Engineering a nanobody against a cupin domain protein from Aliarcobacter butzleri

A protein surface that mixes charged, polar and hydrophobic groups poses a chemical problem: a binder gains by shielding the hydrophobic groups from water, but pays for any polar group that it buries without a partner. The site considered here, on a cupin domain-containing protein from Aliarcobacter butzleri, presented such a mixture across several strands and loops. A nanobody against it was altered one swap at a time, and each mutant was compared with the best design so far. All the complexes were computer models, so both structures and outcomes were predicted rather than measured.

Target sequence: MFKNEKIKIEKIVSNGQKSPDNFWYEQEESEYILLLEGFAILQFEDFEVELKKGDCLNIKAFQKHRVKFTSLDEPTIWFAVFY

Starting nanobody: EVQLVESGGGLVQPGGSLRLSCAASGRTFGLNAMGWFRQAPGQEREFVALIRLSSGYTDYSDSAKGRFTISRDNAKNTVYLQMNSLKPEDTGVYFCAAVYHHLSAEFYWGQGTQVTVSS

A model of the two together, with the target as the first chain:
């Protein structure tokens, strides 16, 4: 993990977990993500995004989202920059 | 991993108040958020409230807004849920929840504390 007063950088691993039913996460930071391995589905209030290896996505501050799915048969590895 | 212990549940009349506590122990370093979910018999566990441990940012379900307040005591690794104006539909088992990172979606749960709102 790298962190200073301006940004935080993390590597995150999912092993098939998904958000609890009817739970939406929002946060005060914007978050840029890159999927390094695996597969995920992020659900937003009005749309979903499927992410596979090499896909990038920016999640704006306070944008509600949840993890609908992560791969069950391989790890899903996220690279995230919070700004 | 983190261990969560709830307390403060009980029987209360409609219109009454309760304060739930959740103490975190074990691997508490790196926790991003803690919060509360509840489950009535035969129902799915539903979100109630969440607090970001670093910033103190709070989020509430529609049913909790205006009646419930989540707060934290960083020195004790403890979060609280102040529940006011309780209604019979608030009855259920209240579970403390914690997560290290929301994208991992790996939630840790306490064993729950029963809240019963009944005359």
């Amino acid at each position: 993990m790298f962190k200073n007063e301006k940004i935080k950088i993390e590597k995150i691993v999912s092993n098939g977990q998904k958000s609890p039913d009817n739970f939406w996460y929002e946060q005060e930071e914007s978050e840029y993500i890159l999927l390094l391995e695996g597969f995920a589905i992020l659900q937003f209030e009005d749309f979903e995004v499927e992410l596979k290896k090499g896909d990038c996505l920016n999640i704006k501050a306070f944008q509600k989202h949840r993890v609908k799915f992560t791969s069950l048969d391989e790890p899903t590895i996220w690279f995230a920059v919070f700004y | 991993e983190v261990q969560l212990v709830e307390s403060g549940g009980g029987l209360v009349q409609p219109g009454g108040s309760l304060r739930l506590s959740c103490a975190a122990s074990g691997r508490t370093f790196g926790l991003n958020a803690m919060g509360w979910f509840r489950q009535a018999p035969g129902q799915e566990r539903e979100f109630v409230a969440l607090i970001r441990l670093s910033s103190g940012y709070t989020d509430y379900s529609d049913s909790a807004k205006g009646r419930f307040t989540i707060s934290r005591d960083n020195a004790k690794n403890t979060v609280y849920l102040q529940m006011n104006s309780l209604k019979p539909e608030d009855t259920g088992v209240y579970f403390c929840a914690a997560v290290y990172h929301h994208l991992s979606a790996e939630f840790y749960w306490g064993q729950g504390t029963q809240v019963t709102v009944s005359s």

Residues were numbered sequentially along each chain, without an antibody numbering scheme. In the starting model, the nanobody's CDR2 loop lay along the target from F23 to E29, while CDR3 reached strand residues such as I12, V67 and W78. Several framework side chains met target P20 and F23.

1. L103I left the nanobody about as likely to bind as before, by the model. In CDR3, leucine had rested against target L42 and W78 and made a backbone hydrogen bond to S14. Isoleucine kept the hydrophobic contacts and added target I12, but the hydrogen bond disappeared, as did the contact between binder H101 and target F82. Gains and losses may have cancelled, and leucine was retained.

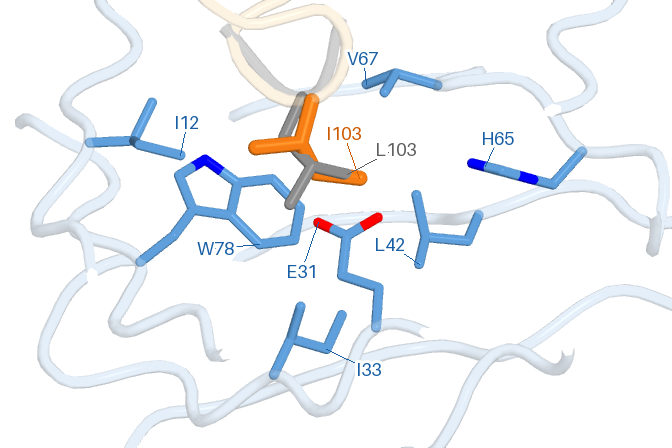
Close-up of L103I, with the old side chain in gray, the new one in orange, and target residues including I12, L42 and W78 in blue. Dashes in these pictures mark polar contacts in a single prediction; the text follows the consensus of the predictions, so the two can differ.

2. S104D came out behind in the prediction. This CDR3 serine had only grazed target I12, V13, S14 and Q17. Aspartate sat more closely against I12 and S14, and binder E106 gained a hydrogen bond to target Q17. Closer contact did not help, perhaps because a larger, charged group was being drawn out of water with no positive partner. Serine stayed.

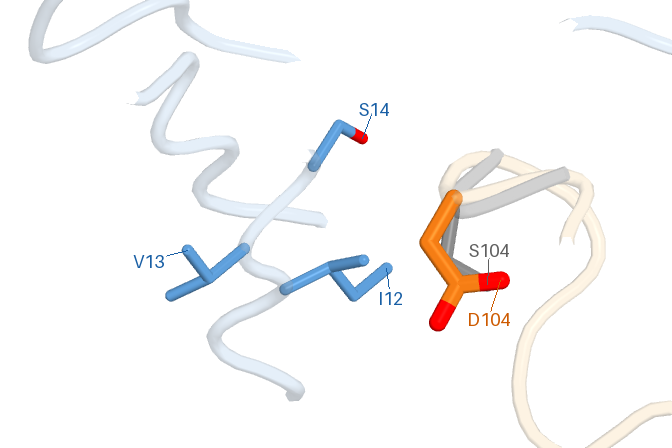
The S104D swap beside target I12, V13 and S14.

3. L50I made no appreciable difference to the prediction. The CDR2 leucine had touched the rings of target F23 and Y25, whereas isoleucine, which branches nearer the backbone, reached only F23. The position appeared to tolerate this change of hydrophobic shape, but with nothing gained, leucine remained.

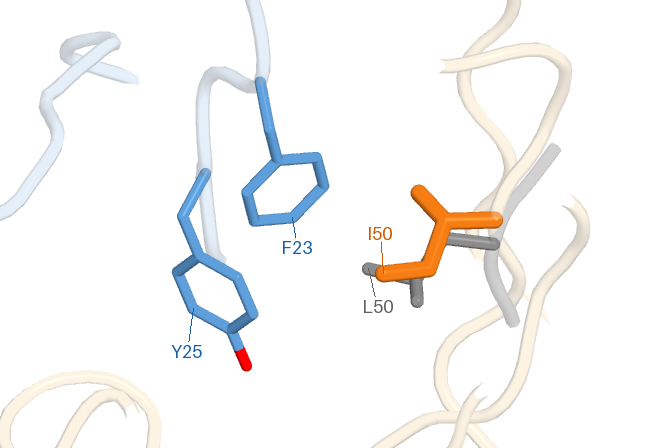
The L50I swap with target F23 and Y25.

4. With F107Y, the modelled interface improved. Both rings at this CDR3 position lay against target P20 and F23. Elsewhere, binder Y57 shifted its packing from target E26 to E28, and binder L50 lost contact with target F23. Tyrosine preserved the aromatic face while adding a hydroxyl, but no new hydrogen bond appeared, and the contacts did not clearly explain the gain. This mutant became the best design so far.

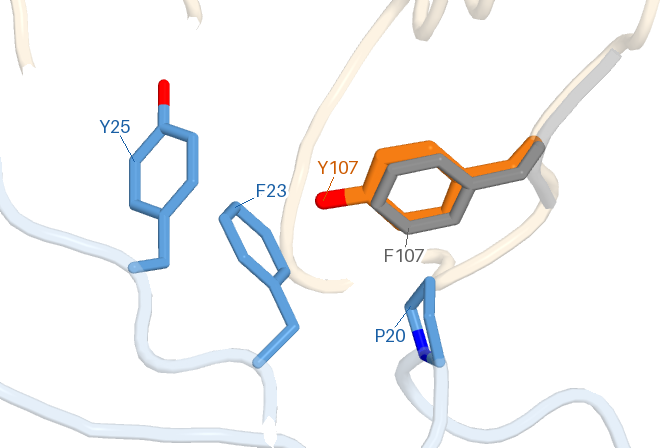
Close-up of F107Y near target P20, F23 and Y25.

5. E106I came out roughly level with the best design so far. Glutamate and isoleucine both leaned on target Q17 from CDR3. Since a hydrocarbon could stand in for the acid, the negative charge probably contributed little here. The swap was not carried forward.

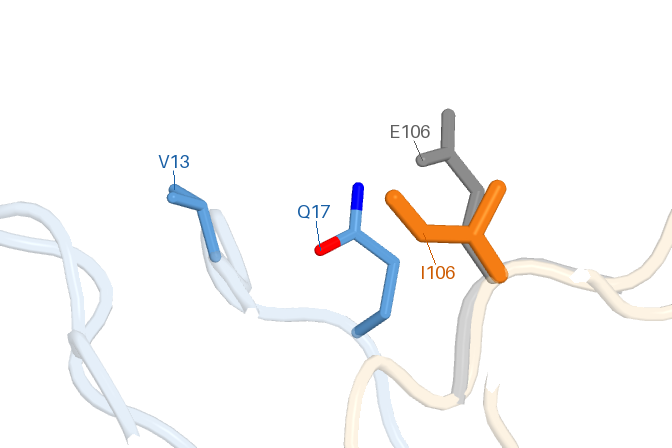
The E106I swap alongside target V13 and Q17.

6. Y107R made the nanobody far less likely to bind, by the model. Tyrosine had covered target P20 and F23, but the mutant could not be placed reliably on the target, so its contacts were unknown. A flexible, charged side chain was presumably a poor substitute for a ring on this nonpolar patch. Tyrosine was kept.

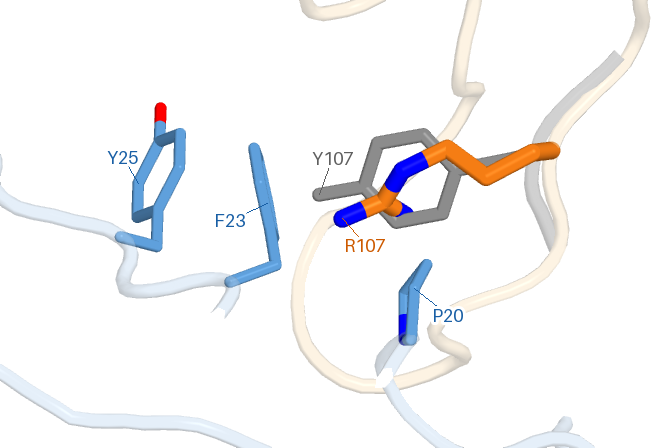
Close-up of Y107R with target P20, F23 and Y25.

7. E106P fell far behind in the prediction. Glutamate had touched target Q17, while the proline mutant yielded no trustworthy arrangement of the complex. Because isoleucine had been tolerated, loss of charge was an unlikely cause. Proline restricts backbone rotation and lacks an amide hydrogen, so it may have disturbed the shape of CDR3. The swap was discarded.

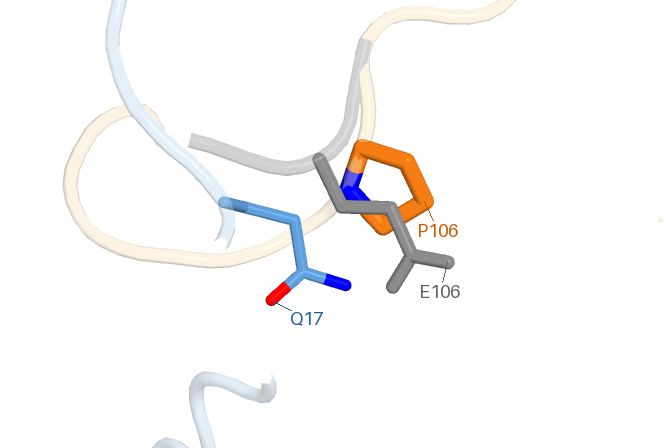
The E106P swap and target Q17.

8. The modelled interface deteriorated sharply with Y107I. Isoleucine still reached target P20 but lost tyrosine's contact with F23. Binder W109 also parted from target P20, and binder S104 lost a backbone hydrogen bond that it had by then formed with target S14. Other adjustments, including a hydrogen bond from binder H102 to target Q27, did not compensate. Together with the phenylalanine and arginine results, this suggested that position 107 needed a broad aromatic ring and that hydrophobicity alone was insufficient. Tyrosine again stayed.

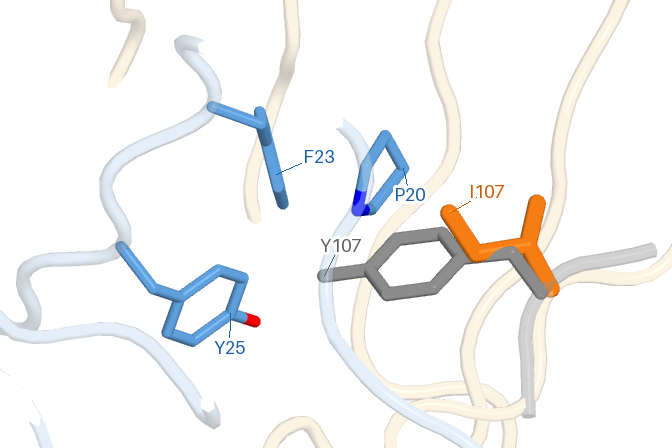
The Y107I swap shown with target P20, F23 and Y25.

9. H102N left the predicted likelihood of binding essentially unchanged. The CDR3 histidine had nestled against target Y25, H65 and F82 and formed hydrogen bonds with E31 and H65. Asparagine kept only the Y25 contact and the hydrogen bond to H65. A smaller polar side chain thus seemed able to do the essential work, although it offered no advantage and histidine was retained.

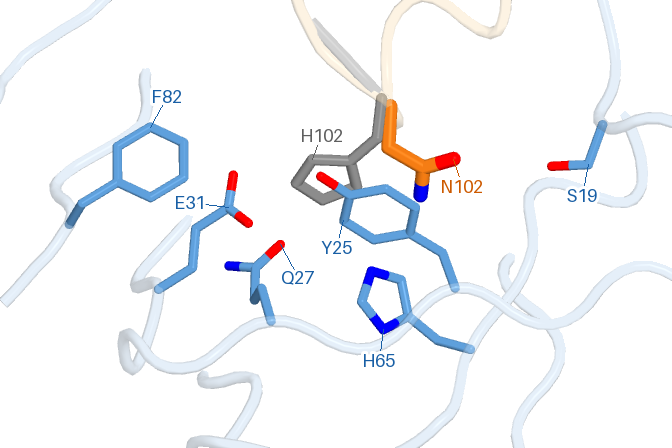
Close-up of H102N among target residues including Y25, E31, H65 and F82.

10. H102Y came out far behind in the prediction. Histidine had bonded to target E31 and H65, but with tyrosine the model found no dependable binding position. Given that the compact asparagine had been accepted, tyrosine was probably too long to fit while satisfying the nearby polar groups. It was not adopted.

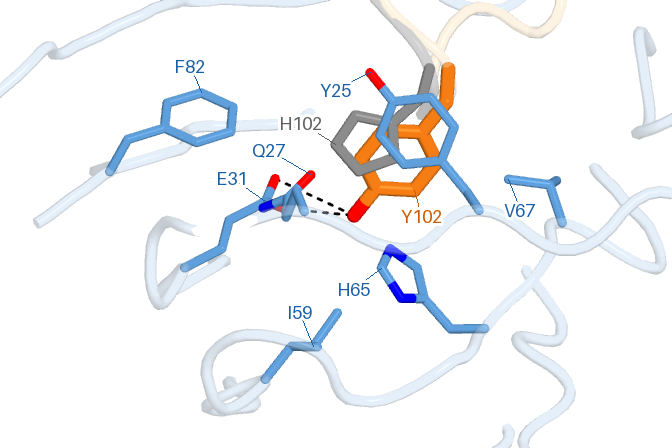
The H102Y swap with surrounding target residues, including Y25, E31, H65 and F82.

11. By the model, the S104I mutant was much less likely to bind. Serine had made a backbone hydrogen bond to target S14, whereas the mutant's placement was too uncertain for contacts to be assigned. A bulky, branched side chain may have kept CDR3 from approaching the target strand. As both aspartate and isoleucine had done poorly, charge alone seemed insufficient to explain this position's behavior. Serine remained.

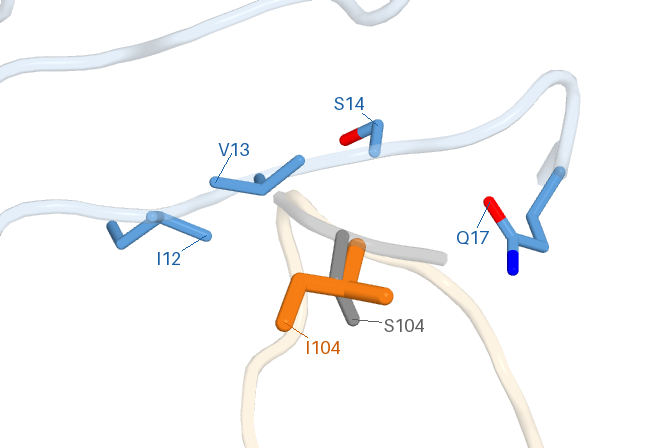
Close-up of S104I with target I12, V13, S14 and Q17.

12. H101Q came out ahead in the prediction. The CDR3 histidine had touched target I12 and formed a hydrogen bond with E10. Glutamine lay against both residues and instead made a hydrogen bond to the backbone of target K11. Its flexible amide may have found better geometry there, since a strand's backbone is held more firmly than an exposed glutamate side chain. The swap joined F107Y in the best design so far.

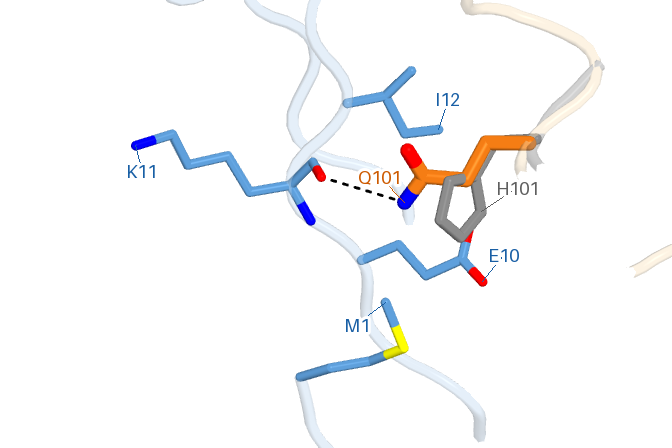
The H101Q swap near target E10, K11 and I12.

13. A105E left the nanobody far less likely to bind, according to the model. The alanine's methyl group had been tucked between target Q17, K18 and V67, and no reliable complex emerged for the mutant. Although the nearby lysine might have offered a salt bridge, glutamate probably needed more room and more water than this CDR3 position allowed. Alanine was kept.

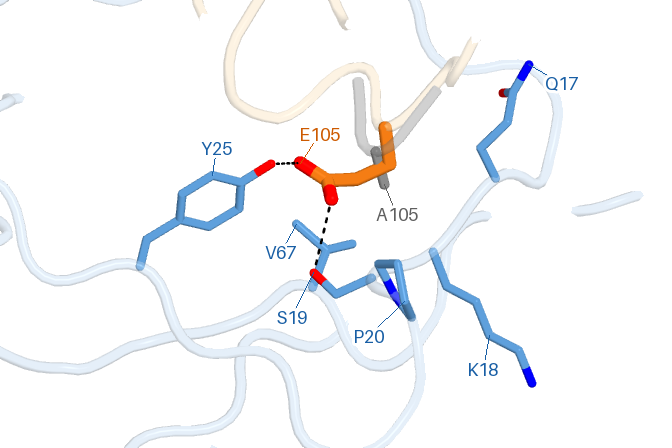
Close-up of A105E among target residues including Q17, K18 and V67.

14. R52Q improved the modelled interface. The CDR2 arginine had formed salt bridges with target E28 and E29 and had both touched and hydrogen-bonded to Y25, but it also lay near the positive charge of target K8. Glutamine gave up these interactions, rested against target Q27 and made a hydrogen bond to the backbone of target E26. Surface salt bridges often yield little once the cost of displacing water is paid, so relief of repulsion and the new backbone bond may have outweighed their loss. The swap was carried forward with F107Y and H101Q.

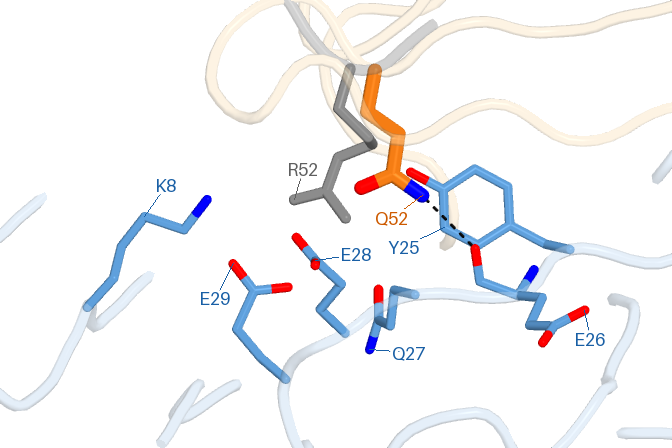
The R52Q swap with target K8 and the stretch from Y25 to E29.

15. S104R dropped far behind the best design so far in the prediction. Arginine lay against target V13 and bonded to its backbone, replacing serine's backbone hydrogen bond to S14. Hydrogen bonds also vanished between binder L103 and target S14, binder Q101 and target K11, and binder N32 and target Y25. Accommodating the long side chain apparently disturbed CDR3 and even a CDR1 contact. The swap was rejected.

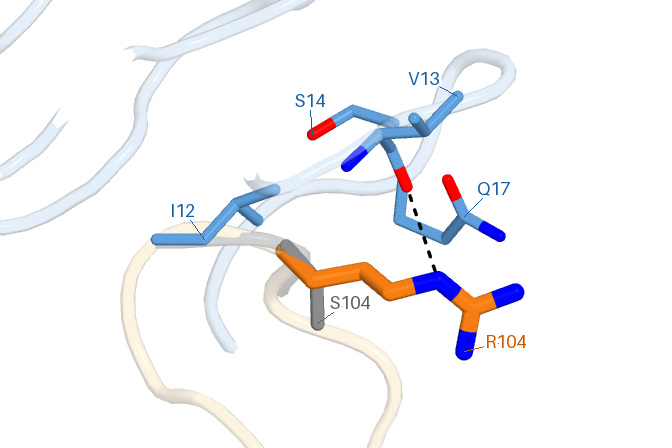
Close-up of S104R beside target I12, V13, S14 and Q17.

16. With S104N, the modelled interface deteriorated greatly. Asparagine exchanged serine's bond to target S14 for one to the backbone of V13, and binder Q101 lost its bond to target K11. New hydrogen bonds from binder E44 to target N22 and from binder E106 to target Q17 did not make up the difference. Acidic, hydrophobic, basic and neutral polar replacements had all fared worse than serine, and all were larger, which pointed to limited space. Serine was retained.

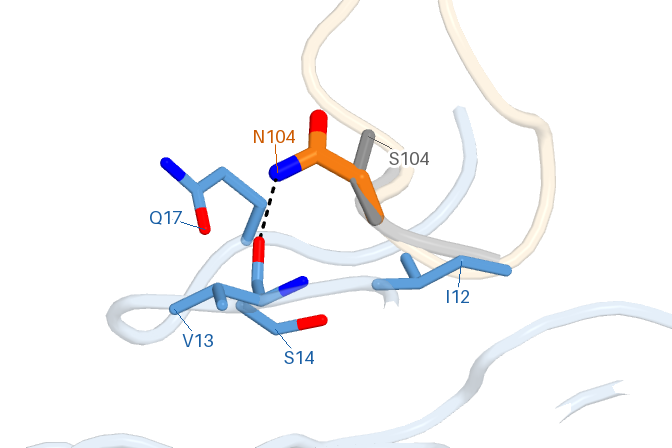
The S104N swap alongside target I12, V13, S14 and Q17.

The best design overall was R52Q+H101Q+F107Y. It came out far ahead of the starting nanobody in the prediction, and its interface was modelled with confidence.

Final nanobody: EVQLVESGGGLVQPGGSLRLSCAASGRTFGLNAMGWFRQAPGQEREFVALIQLSSGYTDYSDSAKGRFTISRDNAKNTVYLQMNSLKPEDTGVYFCAAVYQHLSAEYYWGQGTQVTVSS

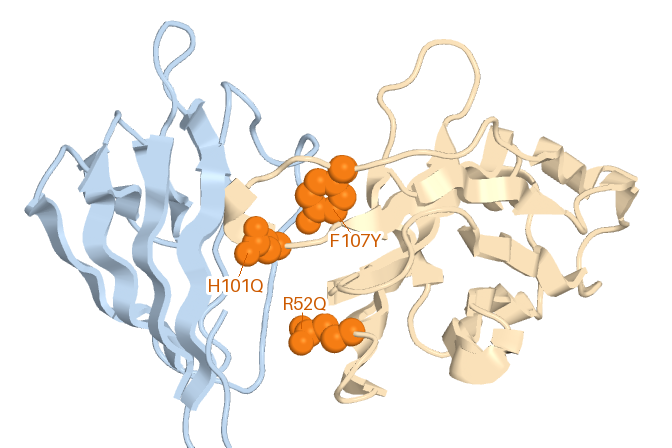
The whole final complex, with the target in pale blue, the binder in pale orange and the side chains of R52Q+H101Q+F107Y as orange spheres.

Taken together, the predictions favored a binder whose CDR3 fitted closely along target K11 to S14 and covered target P20 and F23 with an aromatic ring. Tyrosine was the best residue tried at binder position 107, where it shared that patch with framework F37, F47 and W109. Glutamine was preferred at binder positions 52 and 101, in each case offering a neutral amide to the target's backbone. Position 102 suited a compact polar residue able to bond to target H65, while positions 104 and 105 did best with the small serine and alanine. Leucine and isoleucine served about equally at 50 and 103, as did glutamate and isoleucine at 106. The predictions argued against enlarging 104, placing glutamate at 105, putting a residue as bulky as tyrosine at 102, introducing proline at 106 or removing the ring at 107.